# Editing an antibody against a bacterial DUF4926 protein

The starting design is an antibody Fv whose heavy-chain loops lie across the strands and neighboring loops of a bacterial DUF4926 domain-containing protein.

Target: MMNELNRFVLTEDLPEHGLSAGDLGTIVMVHQPEGDYSGPEGYTAEFTFLTGETRAVVDLRPDQVRPARDGEVARATKAA

Starting design: VH: EVQLVESGGGLVQPGGSLRLSCAASGFTISSYKMHWVRQAPGKGLEWVGAILPAKGLTNYADSVKGRFTISADTSKNTAYLQMNSLRAEDTAVYYCARLTLGLPAFILRYWGQGTLVTVSS VL: DIQMTQSPSSLSASVGDRVTITCRASQVIDDELAWYQQKPGKAPKLLIYAADNLQSGVPSRFSGSGSGTDFTLTISSLQPEDFATYYCQQSYSSSRTFGQGTKVEIK

Co-folded model of the target and the binder:
Amino acid sequence: MMNELNRFVLTEDLPEHGLSAGDLGTIVMVHQPEGDYSGPEGYTAEFTFLTGETRAVVDLRPDQVRPARDGEVARATKAA
Amino acid sequence: EVQLVESGGGLVQPGGSLRLSCAASGFTISSYKMHWVRQAPGKGLEWVGAILPAKGLTNYADSVKGRFTISADTSKNTAYLQMNSLRAEDTAVYYCARLTLGLPAFILRYWGQGTLVTVSS
Amino acid sequence: DIQMTQSPSSLSASVGDRVTITCRASQVIDDELAWYQQKPGKAPKLLIYAADNLQSGVPSRFSGSGSGTDFTLTISSLQPEDFATYYCQQSYSSSRTFGQGTKVEIK
């Protein structure tokens, strides 16, 4: 389970948003299930360019995110 | 009880502007993503856009991009849809809706009653 | 955007009939599909979420099935209050696109 402001690594491509597996994002909201729904939590996440400008805002399932691991670093590359 | 109440609809000439409001009660909008959906008379539902009020982050359908602006005032627990450069095809009932929680809960469970916008000479 | 195509666009049926409505997505959306009912002058009402989960308070004559790209809403025995328009909606992408609707009318 991820929390608000956690950094995460995208686990699959999202071509409709111009995003690739391995892209780094930030959780900006966690959607907990309400009493009638038994599904897992959901996330709203922001991806930014290195300049800080918003690149994409997407809703994600838990299987589309993984925590950033100790020692992982960002590397400048062109967006897909 | 979750309630959403739209207001601000009316008759407007092509090229005109109109601002719709969505007053929320029973929840705090800064904790949710808010959506606008419209329905032309006798037609189907069309997603217009969304806002994450806590961060001010927005998304828009291509059909309204550059003409419509979604905003929120968390102190009034209200979301807004500013519509500019209106066209006849923007004539519709406009609903606000709240994204429900979690997976599969990225669906629109709570809807307002809608407010009619008519764009006509 | 993910396109959602419903079939049929309209149908006529009698009380007691079994009604089946289909929805096809332009790409795989797993089970991220919802069904809504809308009556004239009213906001849409959620019926089914995650393809086959019945929303609380919805009669058991409604059921959903499907995954991937092809989905079905079934009303096992049509009641007078079920004459309405039905929409599918994908929740896989942030755009939340809807099908064009299926109008169920009294025969």

Every structure and outcome here is a computed prediction, with no measurement behind it. Numbering is sequential along each chain. H: marks the heavy chain, L: the light chain, and target residues have no prefix.

CDR-H2 covers the strand residues V28, M29, T44, E46 and V57. CDR-H3 reaches from H31 and L60 to the loop bearing E34 and Y37. H:K33 and L:R96 form salt bridges with D59, while L:D30 pairs with R61. Each round edits the running best and is compared with it.

## Round 1: H:G102R

H:G102 in CDR-H3 makes a backbone hydrogen bond with H31. What happens when it becomes arginine?

Predicted binding improves, and this becomes the running best. The pose shifts: H:L101 gains a backbone hydrogen bond with E34 and packs against E41, while L:D30 loses its salt bridge. The arginine only grazes E34, so the gain probably comes from the repositioning.

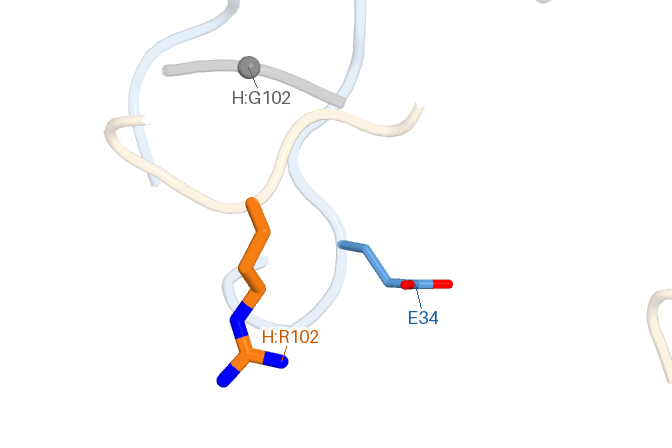
H:G102R near E34, with the old binder laid onto the new pose, the old side chain gray, the new one orange and target residues blue. Each close-up shows one of several predicted models, with close polar atoms joined by dashes; the description keeps to bonds found in a majority of the models.

## Round 2: H:Y110W

H:Y110 in CDR-H3 rests against E34 and hydrogen-bonds to it. How does tryptophan fare here?

Predicted affinity is far lower, and the edit is dropped. The complex cannot be modelled with confidence. The larger ring may fit poorly where tyrosine presents its hydroxyl to E34.

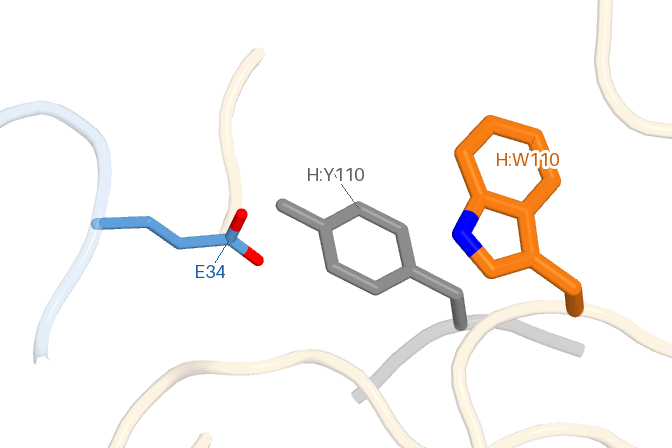
H:Y110W beside E34.

## Round 3: H:Y110Q

What if the same tyrosine, with its hydrogen bond to E34, becomes glutamine?

Predicted binding is essentially unchanged, so tyrosine stays. Glutamine hardly reaches E34, but neighboring H:R109 now packs against that residue and forms a salt bridge, which plausibly makes up for the loss.

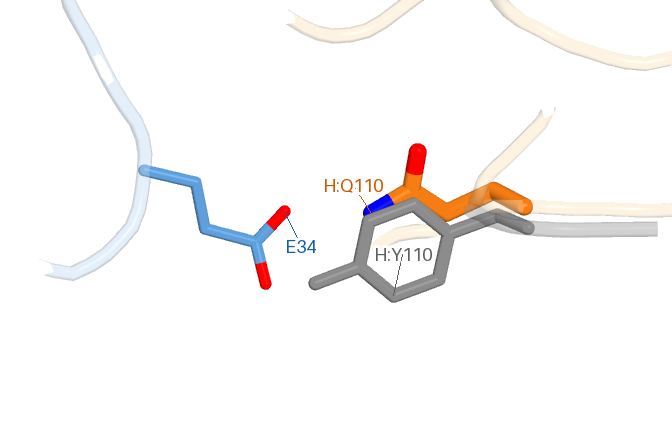
H:Y110Q beside E34.

## Round 4: H:L99A

H:L99 in CDR-H3 has only marginal contact with D59. What does trimming it to alanine do?

The modelled interface deteriorates, and leucine is kept. No reliable pose emerges. So slight a target contact does not explain the result, though leucine may support the loop's shape.

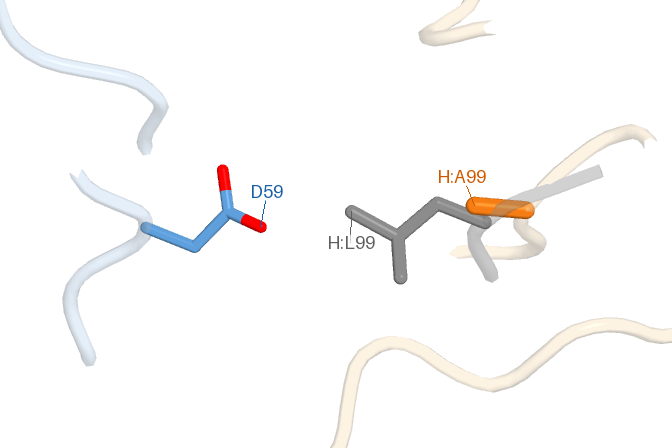
H:L99A near D59.

## Round 5: H:Y32I

H:Y32 in CDR-H1 just brushes M29. Does isoleucine change anything?

Predicted affinity stays about level, and the running best stands. Isoleucine brushes M29 too, suggesting that neither side chain contributes much to the interface.

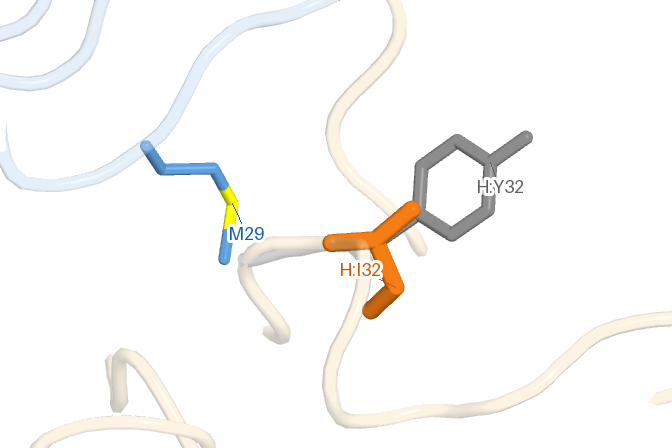
H:Y32I near M29.

## Round 6: H:T100Y

H:T100 in CDR-H3 lies against E34. What follows from placing tyrosine here?

There is little change in predicted binding, and the edit is not carried forward. Tyrosine keeps the packing and hydrogen-bonds to the E34 backbone. However, H:L101 loses its own bond to that backbone, and H:L103 leaves P33 and G39. Gains and losses appear to cancel.

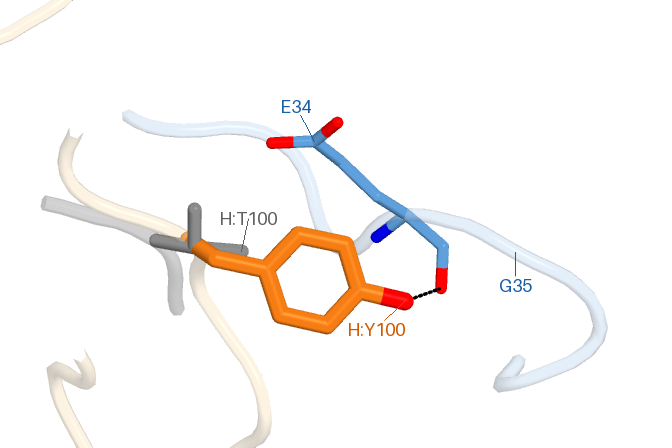
H:T100Y with E34 and G35.

## Round 7: H:F106Q and L:R96K

H:F106 in CDR-H3 nestles among H31, G42, D59 and L60, and L:R96 in CDR-L3 forms a salt bridge with D59. How do glutamine and lysine, respectively, fare together?

Predicted binding is much weaker, and both edits are discarded. The model finds no trustworthy arrangement. Lysine preserves the charge, whereas glutamine replaces a well-packed ring with a polar group, but this round cannot separate their effects.

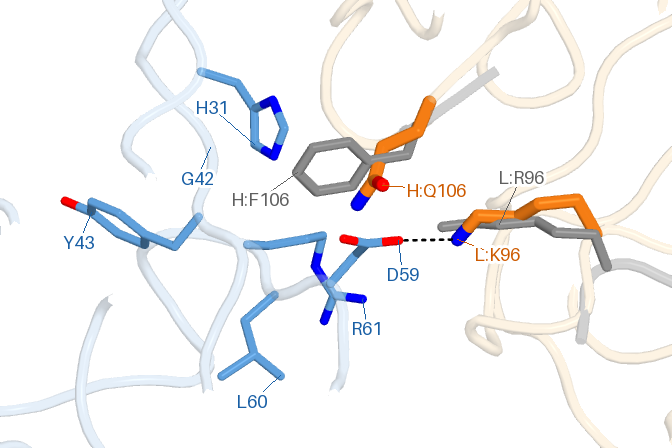
H:F106Q and L:R96K with H31, G42, Y43, D59, L60 and R61.

## Round 8: H:F106L

What if only the phenylalanine among H31, G42, D59 and L60 changes, this time to leucine?

Predicted affinity falls sharply, so phenylalanine remains. Again the pose is uncertain. Hydrophobicity alone seems insufficient: with the previous round, this suggests that the site favors a broad, flat ring.

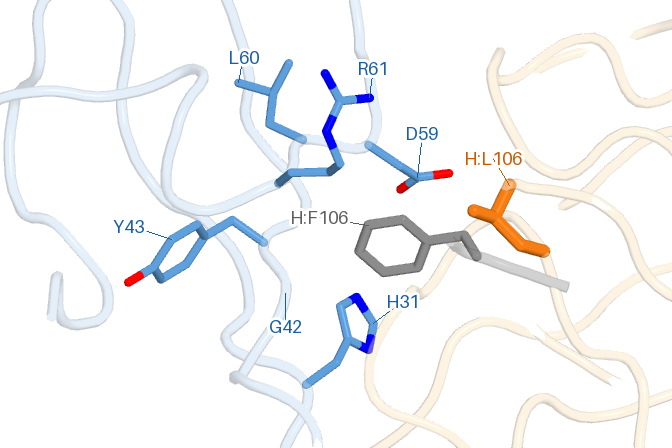
H:F106L with H31, G42, Y43, D59, L60 and R61.

## Round 9: H:Y110S

H:Y110 still packs against E34 and hydrogen-bonds to it. What happens with serine, another hydroxyl-bearing residue?

Predicted binding is reduced, and the running best is retained. Serine makes no lasting contact with the target. It is probably too short, and unlike with glutamine, H:R109 gains no compensating salt bridge.

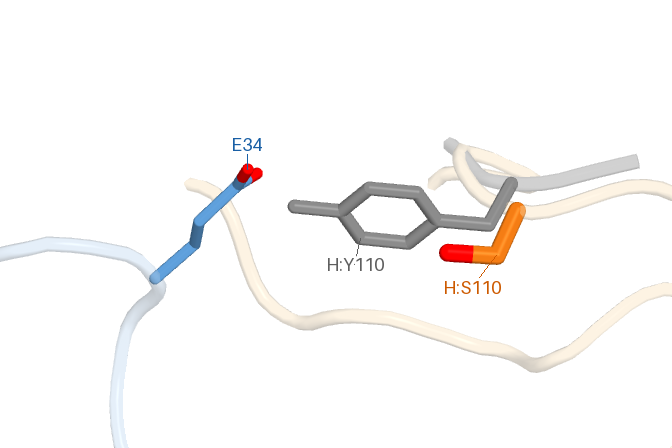
H:Y110S near E34.

## Round 10: H:T100V and H:L101Y

In CDR-H3, H:T100 lies against E34, while H:L101 touches H31, P33 and E41 and bonds to the E34 backbone. What do valine at 100 and tyrosine at 101 bring?

The modelled interface improves, and both edits enter the running best. Valine preserves the packing on E34. Tyrosine keeps H31 and E41 and extends to G42 and P62, though the P33 contact and backbone bond are gone. The ring may fill this surface better, but neither edit is tested alone, so the credit belongs to the pair.

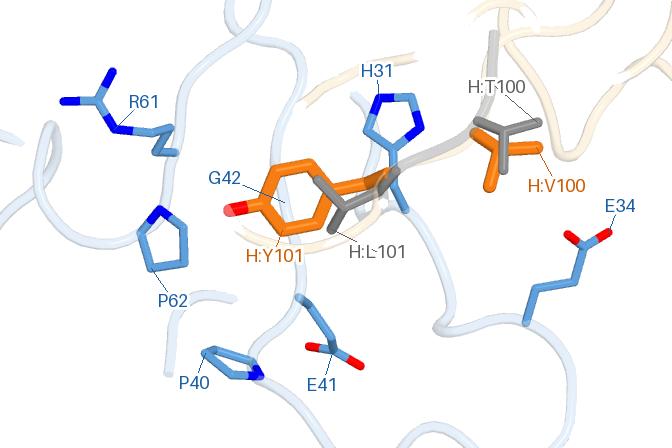
H:T100V and H:L101Y with H31, E34, P40, E41, G42, R61 and P62.

## Round 11: H:R102G

H:R102 in CDR-H3 now leans on Y37. What does restoring glycine do?

Predicted binding is about the same, and arginine is carried on. Glycine scarcely meets Y37, but H:V100, H:I107 and L:Y49 pack against it instead. The arginine side chain seems dispensable in this setting, consistent with an indirect effect in round 1.

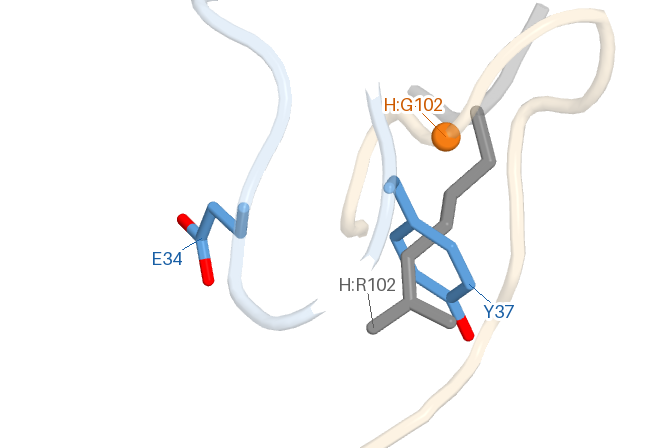
H:R102G with E34 and Y37.

## Round 12: H:K33A and L:S94G

H:K33 in CDR-H1 packs against D59 and forms a salt bridge with it. L:S94 in CDR-L3 hydrogen-bonds to the D59 backbone and, through its own backbone, to H17. How do alanine and glycine, respectively, perform?

Predicted affinity is lower, and neither edit is kept. Alanine only skims M29 and H31, and glycine retains just the H17 bond. Losing both links to D59 probably outweighs a new salt bridge from H:R102 to D36, although each edit's share is unknown.

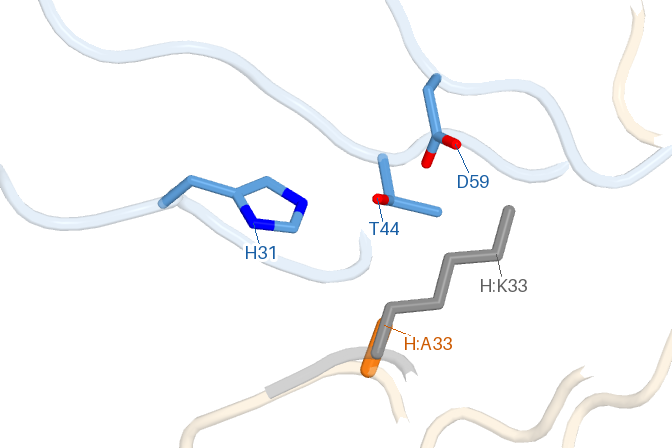
H:K33A with H31, T44 and D59.

## Round 13: H:L52D and H:V100H

H:L52 in CDR-H2 covers V28, M29 and T44, and H:V100 in CDR-H3 rests on E34. What comes of aspartate at 52 and histidine at 100?

The pair gives weaker predicted binding and is set aside. Histidine keeps the packing on E34 and adds a hydrogen bond, while aspartate retains only M29. A charge on this largely nonpolar patch is a plausible cost, but the edits are not isolated.

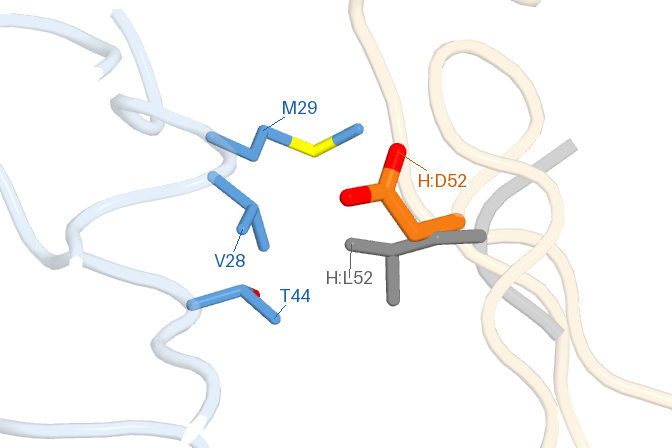
H:L52D with V28, M29 and T44.

## Round 14: H:L103P

H:L103 in CDR-H3 sits against P40. What is the effect of proline?

Predicted binding is stronger, making this the running best. Proline packs against P33 and Y37, and H:Y101 gains contact with P33 and a backbone hydrogen bond with E34. H:R98 loses its salt bridge to E34. Proline's restricted backbone may hold CDR-H3 in a shape that suits this target loop.

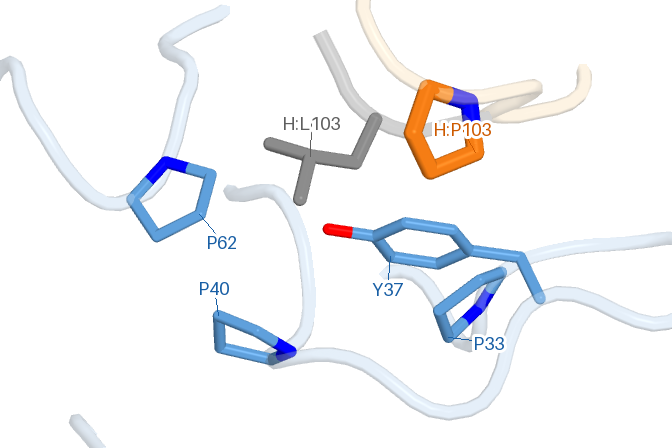
H:L103P with P33, Y37, P40 and P62.

## Round 15: H:P104R and L:S95R

H:P104 in CDR-H3 lightly touches R61, and L:S95 in CDR-L3 has no consistent target contact. What if both become arginine?

The modelled interface deteriorates, so both edits are left out. H:R104 forms a salt bridge with D63 but presses against the like-charged R61, while L:R95 merely grazes H17. H:Y101 and H:P103 lose P33, and the backbone bond to E34 disappears. Repulsion or a changed loop shape could be responsible, and neither edit can be singled out.

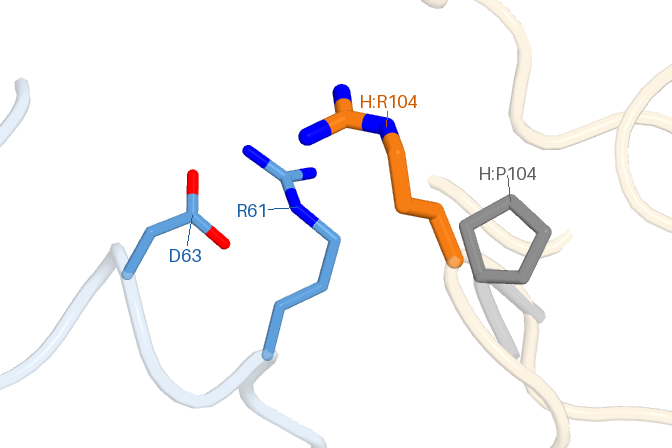
H:P104R with R61 and D63.

## The resulting design

The overall best comes from round 14 and carries H:T100V, H:L101Y, H:G102R and H:L103P. Its predicted binding is far stronger than the starting design's, and its interface is modelled with confidence.

Final design: VH: EVQLVESGGGLVQPGGSLRLSCAASGFTISSYKMHWVRQAPGKGLEWVGAILPAKGLTNYADSVKGRFTISADTSKNTAYLQMNSLRAEDTAVYYCARLVYRPPAFILRYWGQGTLVTVSS VL: DIQMTQSPSSLSASVGDRVTITCRASQVIDDELAWYQQKPGKAPKLLIYAADNLQSGVPSRFSGSGSGTDFTLTISSLQPEDFATYYCQQSYSSSRTFGQGTKVEIK

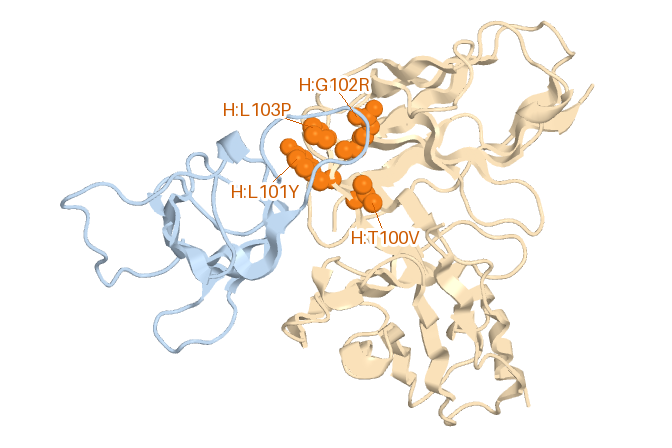
The whole final complex, with the target pale blue, the binder pale orange and side chains that differ from the start as orange spheres.

## What this target wants from a binder

The predictions favor aromatic packing around H31 and G42. Phenylalanine at H:106 has the clearest support, and tyrosine at H:101, introduced with valine at H:100, extends that cover toward P62. Along the target's P33 to Y37 loop, they favor proline at H:103 and a partner for E34, such as tyrosine at H:110. Leucine at H:99 is worth keeping despite its slight contact.

Paired edits give less certain support for a positive charge at H:33 and a hydroxyl at L:94 near D59, and for a nonpolar H:52 over V28 and M29. L:R96 also pairs with D59 in the final model. H:32 and, in the later setting, H:102 tolerate the substitutions tried.

The predictions argue against leucine or glutamine at H:106, tryptophan or serine at H:110, and alanine at H:99. More tentatively, they disfavor stripping D59 of its partners, placing an acid over V28 and M29, or setting a positive charge beside R61.